# A nanobody on a strand-and-loop surface of UPF0212 protein ENP88_05795

The surface covered by this binder is a patch of neighbouring β-strands with a loop region at one side. It belongs to UPF0212 protein ENP88_05795, from Archaeoglobi, and the binder is a nanobody, a single antibody domain that makes contact mainly through three loops, CDR1, CDR2 and CDR3.

Target sequence: MPDYIVAVQVGWIVKKVKSVEDAIRIAIAEAGKKLSPDLSFVRINVGTLDCPKCGSTFKSAFLVSKTALVGLVLEMKVFNAQSKEHAERIAKREIGKRMPNIAIEVLDVKEI

Starting binder sequence: EVQLVESGGGLVQAGGSLRLSCVASGIIVAVAKLAWYRQPPGNERDWVATIGYMTTDYADSVKGRFTVSRDNAKNTLYLQMNSLEPEDTATYYCWDKKRKIWGQGTLVTVSS

Computed backbone of the complex, before any changes:
Amino acid sequence: MPDYIVAVQVGWIVKKVKSVEDAIRIAIAEAGKKLSPDLSFVRINVGTLDCPKCGSTFKSAFLVSKTALVGLVLEMKVFNAQSKEHAERIAKREIGKRMPNIAIEVLDVKEI
Amino acid sequence: EVQLVESGGGLVQAGGSLRLSCVASGIIVAVAKLAWYRQPPGNERDWVATIGYMTTDYADSVKGRFTVSRDNAKNTLYLQMNSLEPEDTATYYCWDKKRKIWGQGTLVTVSS
């Protein structure tokens, strides 16, 4: 059965920050902590944010009143999955366990 | 507002090359799943190529001759077309399936 890389996008809330740059750095660190230790191999990159009403995509972060919403992309390697769809379900389930109440959108799946 | 604008079409001799551009606004090309379609005169739109976050895919008829790519800094999707044939004559469209948005199209005419 093949291996896959699954890329998912999440929105991360960072409180008590004064800049978008700091918010992004903190979001990456906090997400990494939530994935540790079992999913420490998941790569975390800067992502984007979607507007739910208009469908427009914002760049990596949005800061209002010292609270930021940061888009992150998580790249998870999934071994021995039955299909692309199976790999997607595994990735969403495993990440979701560590990030409750966070919506997870699959961006892409690549067979290795 | 999401908008896709194609350019780069024109008249080219068989065997020649042409690069099409699709400039996006309101979405981030780096994470989007975008496609090229083409509509030959008097025919339906045919899928040409897709680019995702980590993947590319091509119709069999263009594989090896066409390359899809993007420039994230310019928020632009490209279609490099080599070894053009008269059968490649069509209006070429950029497509965002998630948002159901087409560009206006750019005409490519390949002469024998």

Binder residues are numbered sequentially along the chain, not by an antibody scheme. The structures are computed models, and whether each change helped or hurt binding is likewise a computed prediction that no experiment has checked.

On the target, the strands offer greasy side chains (I5, A7, V73, L107, V109) interspersed with charged ones (E75, E105, D108, K110). The loops add the polar T48 and T57 and the acidic D50. In the starting model, CDR2 lay over the strands. Its Y53 and M54 covered much of the greasy surface, Y53 also hydrogen-bonded to E75, and T55 hydrogen-bonded to D108. CDR1 sat near T48 and T57 through G26, I28 and V31. From CDR3, K98 paired with the acids D50 and E105, while R99 paired with D50.

Each design below was built on the running best, which at first was the starting binder.

## 1. G to L at position 52, R to K at position 99

With G to L at position 52 and R to K at position 99, the predicted affinity of the binder for the target fell a long way, and the running best stayed as it was. G52, in CDR2, had only grazed the target's D108. R99, in CDR3, had formed a salt bridge with D50 and hydrogen bonds to T57 and the backbone of G55. The new design had no reliable modelled placement, so its contacts could not be compared. K keeps the positive charge, so the bulk of L is one possible cause, but the two swaps were not separated.

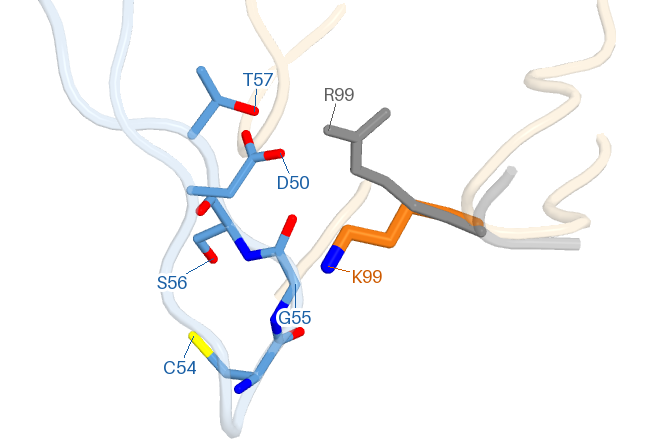
Close-up of R to K at position 99, laid onto the earlier design's pose, with the old side chain gray, the new one orange and target residues D50, C54, G55, S56 and T57 blue. In every panel, a dashed line is a polar contact in that particular model; some don't hold up in repeat predictions, and the text doesn't count them.

## 2. Y to F at position 53

If the binder was given Y to F at position 53, it would likely bind the target worse, so the swap was not kept. Y53, in CDR2, had rested against A7, V73, E75, L107 and D108, with a hydrogen bond to E75 and another from its own backbone to D108. F53 kept the backbone bond and its contact with A7, V73 and D108, but lost touch with E75 and L107. F lacks the hydroxyl of Y, and the missing bond to E75 probably accounts for some of the loss.

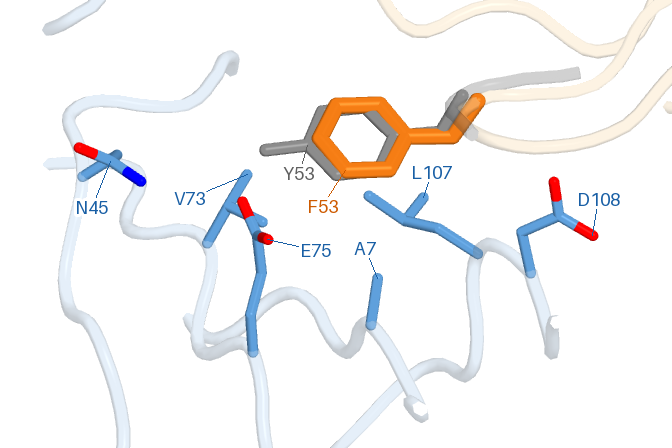
Close-up of Y to F at position 53, with target residues A7, N45, V73, E75, L107 and D108.

## 3. V to T at position 31, G to A at position 52

Given V to T at position 31 and G to A at position 52, the model would expect binding that was improved, and this design became the running best. In CDR1, V31 had only lain against the target's T48; T31 still did, and added a hydrogen bond to it. In CDR2, A52 rested against D108, which G52 had scarcely reached. A polar side chain facing polar T48 is a plausible source of the gain, but the swaps came together and the credit cannot be divided.

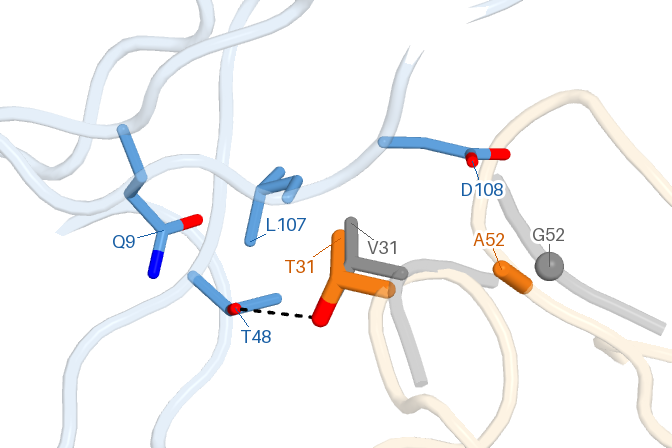
Close-up of V to T at position 31 and G to A at position 52, with target residues Q9, T48, L107 and D108.

## 4. G to E at position 26, T to I at position 55

Introducing G to E at position 26 and T to I at position 55 into the binder lowered its predicted affinity for the target sharply, so neither was carried forward. G26, in CDR1, had shared a backbone-to-backbone hydrogen bond with T57. T55, in CDR2, had bonded to D108 through both backbone and side chain, and had lain against D108 and K110. No trustworthy pose emerged for the pair. I cannot replace the side-chain hydrogen bond of T, which may have contributed, but the effect of E26 was not isolated.

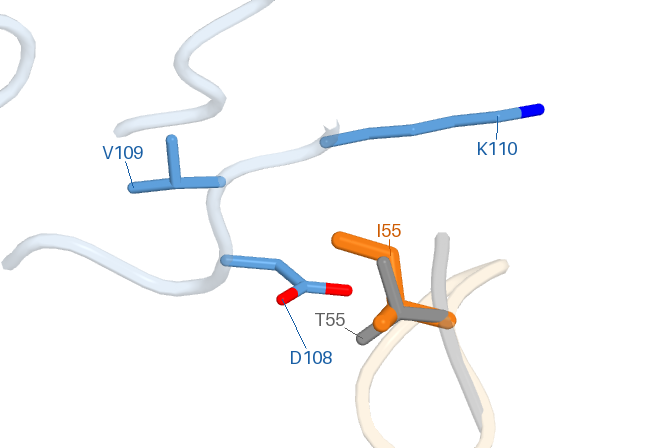
Close-up of T to I at position 55, laid onto the earlier design's pose, with target residues D108, V109 and K110.

## 5. M to G at position 54

The predicted consequence of M to G at position 54 was severely weakened binding, and the running best stood. M54, in CDR2, had covered I5, A7, D108, V109 and K110, and its backbone had hydrogen-bonded to D108. The G54 design could not be placed with confidence. G has no side chain to cover that surface, which is the likeliest reason for so large a drop.

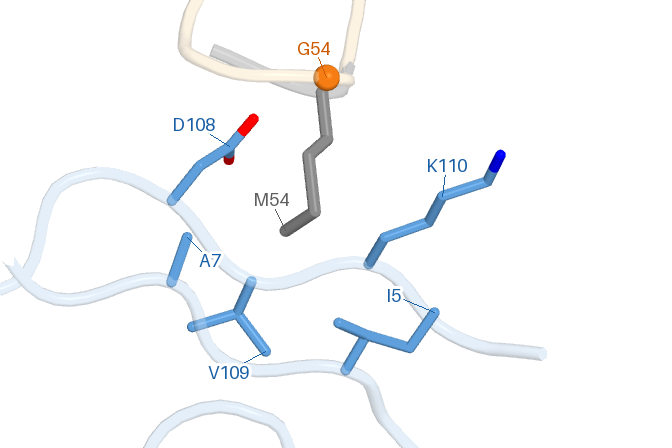
Close-up of M to G at position 54, laid onto the earlier design's pose, with target residues I5, A7, D108, V109 and K110.

## 6. Y to M at position 53, R to N at position 99

Predicted binding affinity following Y to M at position 53 and R to N at position 99 turned out lower, so the design was set aside. M53 still touched A7, V73, E75 and L107 and kept its backbone bond to D108, but the hydrogen bond to E75 was gone. N99 held no lasting contact with the target, and T31 lost its contacts with T48. N is uncharged and cannot form the salt bridge that R99 made with D50, a likely cost, though this pair does not show how much each swap mattered.

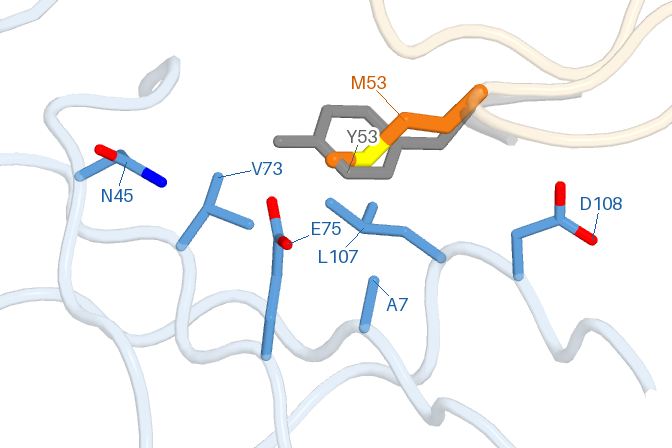
Close-up of Y to M at position 53, with target residues A7, N45, V73, E75, L107 and D108.

## 7. Y to N at position 53

With Y to N at position 53, the predicted affinity of the binder for the target fell steeply, and the swap was dropped. Y53 had combined broad contact across A7, V73 and L107 with its bond to E75. The N53 design had no dependable pose, so there were no new contacts to read. N is polar but small, and probably could not cover the greasy surface that the ring of Y had covered.

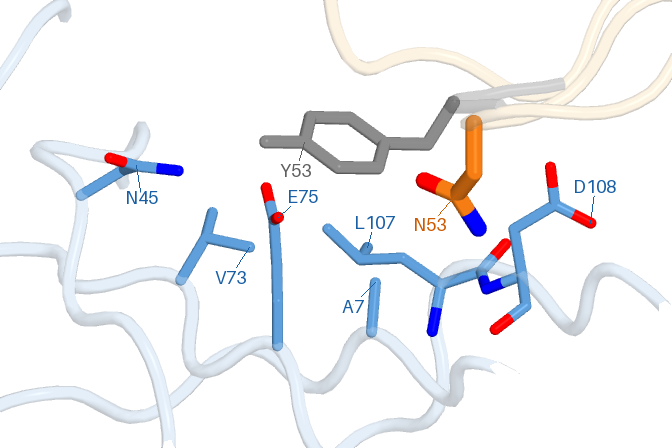
Close-up of Y to N at position 53, laid onto the earlier design's pose, with target residues A7, N45, V73, E75, L107 and D108.

## 8. M to F at position 54

If the binder was given M to F at position 54, it would likely bind the target no differently, and the running best was left unchanged. F54 covered everything M54 had, namely I5, A7, D108, V109 and K110, and also reached V6 and E75. The backbone bond to D108 survived, and neighbouring Y53 gained a hydrogen bond to N45. Both side chains are large and greasy, which fits the similar result. The contacts do not explain why the additions brought no benefit.

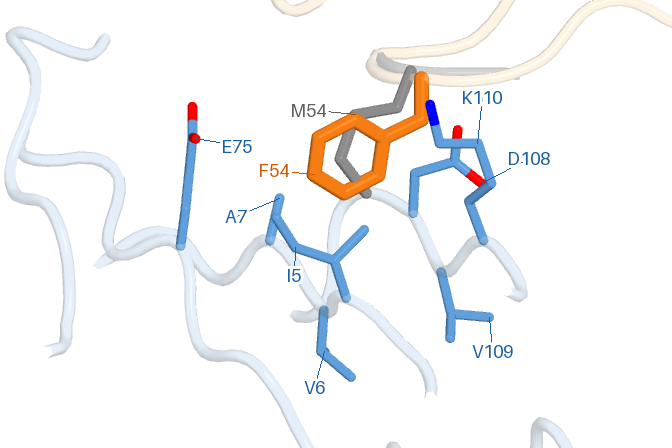
Close-up of M to F at position 54, with target residues I5, V6, A7, E75, D108, V109 and K110.

## 9. I to G at position 27, Y to D at position 53

Given I to G at position 27 and Y to D at position 53, the model would expect binding that was greatly diminished, so both were rejected. I27, in CDR1, had made only marginal contact with T57, whereas Y53 had been central to the CDR2 contact. No confident placement was found for the new design. D carries a negative charge and would probably be unwelcome beside the target's E75, but the loss cannot be assigned to it alone.

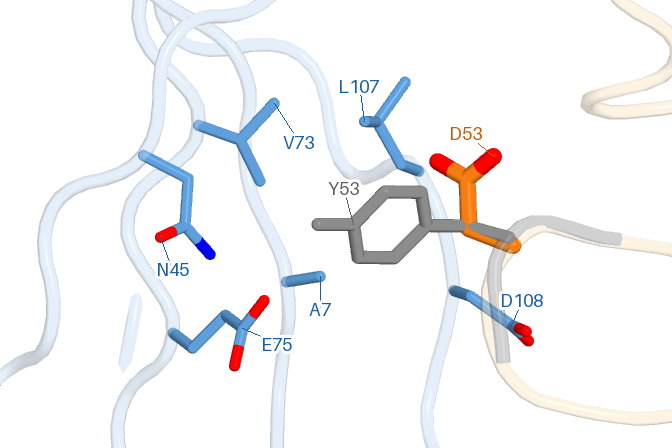
Close-up of Y to D at position 53, laid onto the earlier design's pose, with target residues A7, N45, V73, E75, L107 and D108.

## 10. Y to M at position 53

Introducing Y to M at position 53 into the binder lowered its predicted affinity for the target, and the running best held. This was the earlier swap without the change at position 99. M53 stayed against A7 and V73 and kept its backbone bond to D108. It lost the hydrogen bond to E75 and the contact with E75, L107 and the side of D108, while T31 no longer lay against T48. M is greasy but has no hydroxyl, so the lost bond to E75 is again a likely factor. M53 was enough by itself to weaken predicted binding.

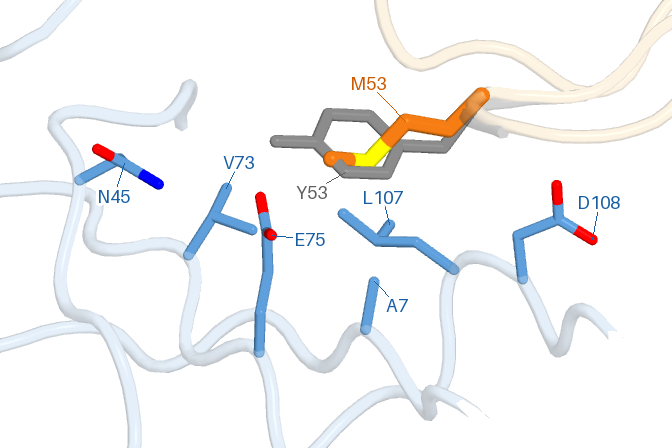
Close-up of Y to M at position 53 as a single swap, with target residues A7, N45, V73, E75, L107 and D108.

## 11. A to R at position 30

The predicted consequence of A to R at position 30 was strengthened binding, and R30 was carried into the new running best. A30, in CDR1, had made no lasting contact with the target. R30 formed hydrogen bonds to the backbone of V46 and G47. The longer, polar side chain could reach partners that A could not, which probably explains the gain.

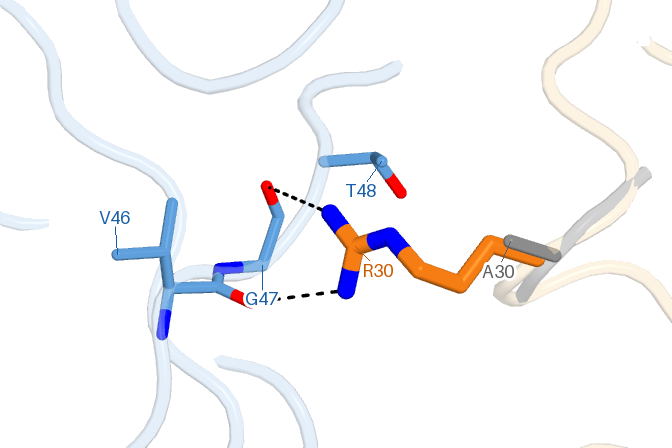
Close-up of A to R at position 30, with target residues V46, G47 and T48.

## 12. M to R at position 54

Predicted binding affinity following M to R at position 54 turned out lower, so M54 was retained. R54 formed a salt bridge with E75 and kept the backbone bond to D108, but gave up the side-chain contact with I5, A7, D108, V109 and K110. It also came close to the target's R43, which has the same charge. Nearby, Y53 lost its hydrogen bond to E75 and settled against D108. The new salt bridge probably did not repay the loss of greasy contact.

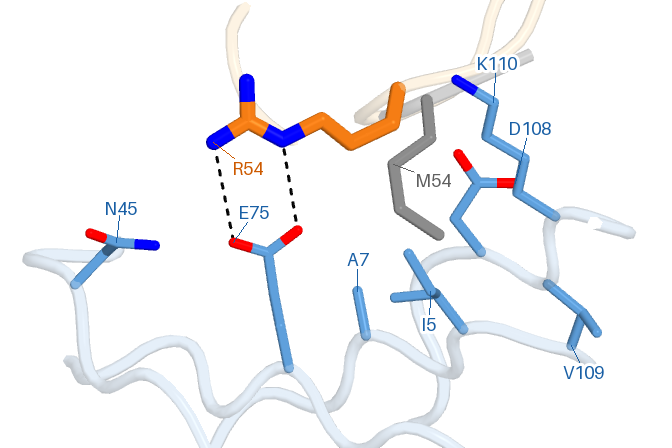
Close-up of M to R at position 54, with target residues I5, A7, N45, E75, D108, V109 and K110.

## 13. T to H at position 31, Y to V at position 53

With T to H at position 31 and Y to V at position 53, the predicted affinity of the binder for the target fell heavily, and neither swap was kept. T31 had hydrogen-bonded to T48 and touched T48 and L107; H31 touched only G47. V53 kept its contact with L107 and the backbone bond to D108, but lost A7, V73 and E75. R30 also lost its bond to the backbone of V46. V is smaller than Y and has no hydroxyl, a probable part of the loss, though the share due to H31 is unknown.

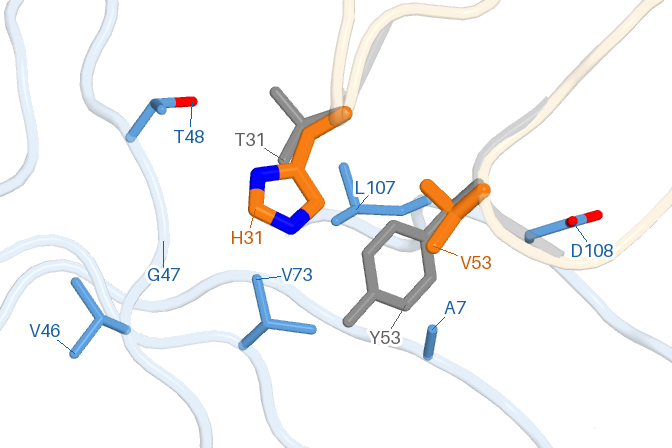
Close-up of Y to V at position 53 and T to H at position 31, with target residues A7, V46, G47, T48, V73, L107 and D108.

## 14. I to D at position 28, K to D at position 97

If the binder was given I to D at position 28 and K to D at position 97, it would likely bind the target better, and both swaps entered the running best. I28, in CDR1, had lain against T48 and T57. D28 hydrogen-bonded to T48 and touched T48 and F58. R30 gained a hydrogen bond to T48, and the framework residue N75 met F58. In exchange, the G26 and R99 hydrogen bonds to T57 disappeared. Position 97, in CDR3, had no lasting target contact before or after. A polar D28 beside T48 may have helped, but the contribution of D97 remains unresolved.

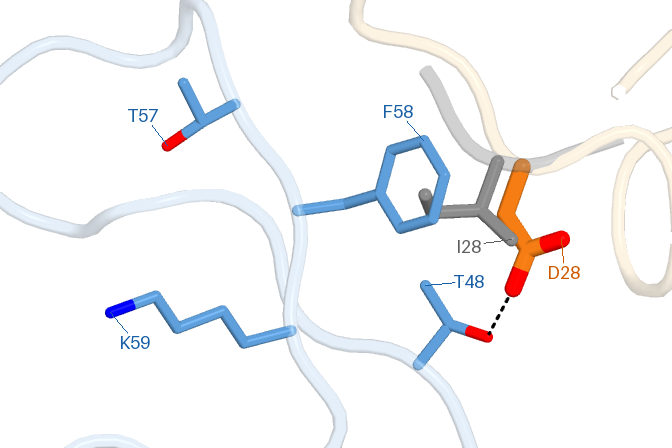
Close-up of I to D at position 28, with target residues T48, T57, F58 and K59.

## 15. T to Y at position 55

Given T to Y at position 55, the model would expect binding that was badly diminished, so T55 stayed. Y55 still lay against D108, but both of T55's hydrogen bonds to D108 were lost, along with its contact with K110. T31 moved off T48, and A52 moved off D108. Y is much larger than T, and its bulk probably disturbed this close-fitting part of CDR2.

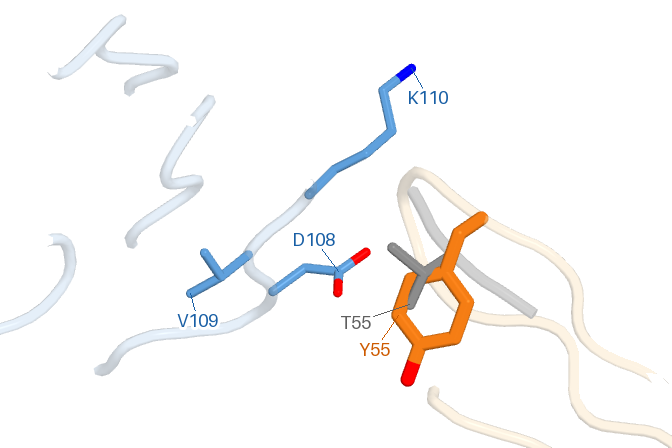
Close-up of T to Y at position 55, with target residues D108, V109 and K110.

## 16. T to A at position 31

Introducing T to A at position 31 into the binder lowered its predicted affinity for the target, and T31 remained in the running best. The hydrogen bond and side contact with T48 vanished, leaving A31 with only glancing contact with Q9 and L107. R30 lost its own bond to T48 as well. A has no hydroxyl with which to make the hydrogen bond, the likeliest reason for the decline.

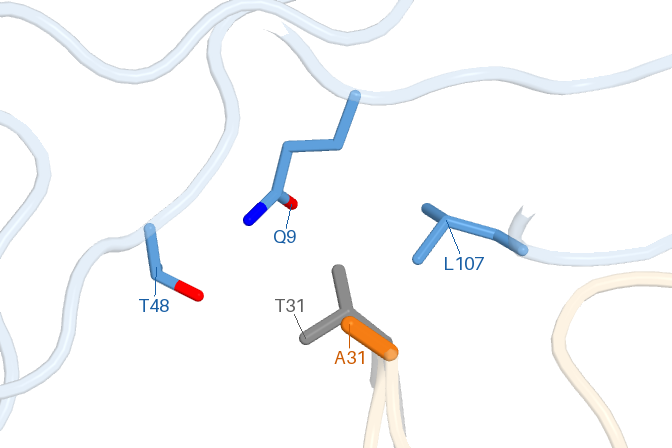
Close-up of T to A at position 31, with target residues Q9, T48 and L107.

## 17. R to Q at position 30

The predicted consequence of R to Q at position 30 was weakened binding, and R30 was kept. Q30 preserved the hydrogen bond to the backbone of V46 but lost those to the backbone of G47 and to T48. D28 and N75 also lost contact with F58. Q is polar but shorter than R and uncharged, so it probably could not serve as many partners.

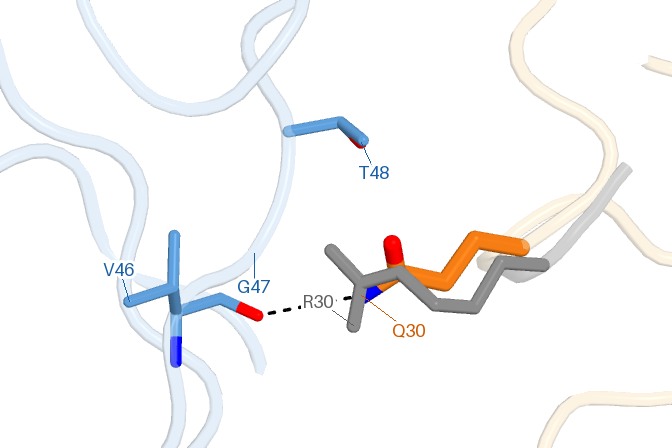
Close-up of R to Q at position 30, with target residues V46, G47 and T48.

## 18. Y to Q at position 53

Predicted binding affinity following Y to Q at position 53 turned out far lower, and the running best was unchanged. Q53 retained the hydrogen bond to E75 and the backbone bond to D108, but its contact with A7, V73, E75 and L107 disappeared. R30 lost its bonds to T48 and the backbone of G47, and T31 lost its bond to T48. Keeping the polar bonds was evidently not enough in the model, probably because Q lacks the broad aromatic face of Y.

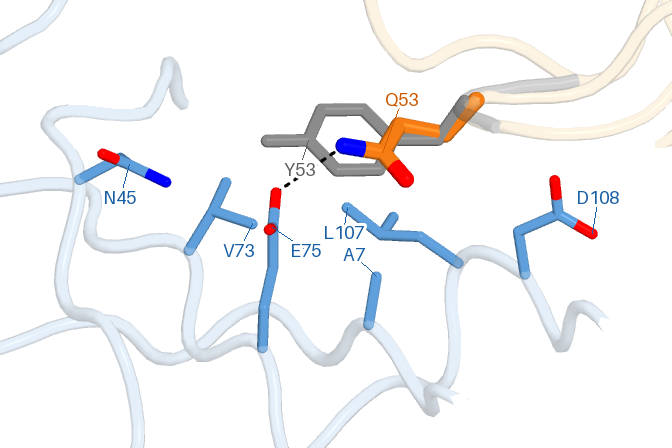
Close-up of Y to Q at position 53, with target residues A7, N45, V73, E75, L107 and D108.

## The overall best design

The overall best was the design carrying D28, R30, T31, A52 and D97. It was predicted to bind far better than the starting binder, and its modelled interface was a confident one.

Final binder sequence: EVQLVESGGGLVQAGGSLRLSCVASGIDVRTAKLAWYRQPPGNERDWVATIAYMTTDYADSVKGRFTVSRDNAKNTLYLQMNSLEPEDTATYYCWDDKRKIWGQGTLVTVSS

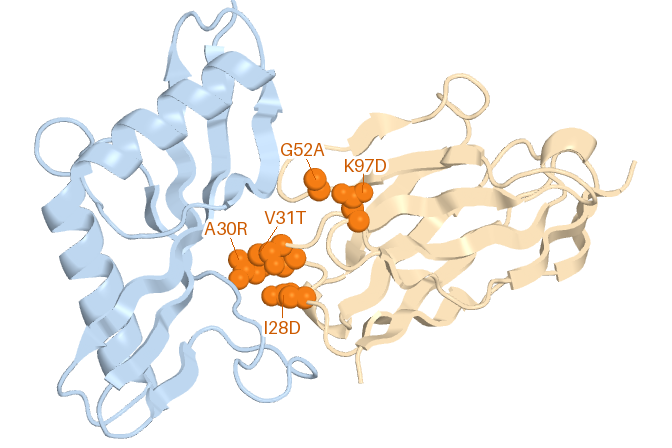
The whole final complex, with the target pale blue, the binder pale orange and the side chains that differ from the start shown as orange spheres.

## What this target wants from a binder

The predictions favor a CDR2 that covers the greasy strands while satisfying the acids among them. Position 53 is the clearest case: it needs Y, an aromatic side chain that can also hydrogen-bond to E75. F and M lost that bond and were predicted to be worse; N and Q, polar without a ring, were far worse. D and V also failed badly, though each came with a second swap.

Position 54 wants a large, greasy side chain over I5, A7 and V109. M and F were predicted to be equivalent, R was worse and G far worse. Position 55 favors T, small and able to hydrogen-bond to D108. Y there was strongly unfavorable, and I was too, in a pair. At position 52, A appeared in an improved pair and L in a much poorer one, which hints at a preference for small residues without proving it.

CDR1 should bring polar groups to T48 and the neighbouring backbone. R at position 30 was favored over both A and Q. T at position 31 was favored over A, while H did badly alongside V53. D at position 28 looks suitable, but it arrived with D97, so its own value is uncertain.

In CDR3, K98 and R99 place positive charge near E105 and D50 in the final model. That match makes chemical sense, but K98 was never varied and R99 was changed only alongside other residues, so keeping both is a cautious choice more than a demonstrated need.

The predictions advise against trading the greasy cover at positions 53 and 54 for polarity or charge alone, against bulk at position 55, and against removing the polar side chains that reach T48.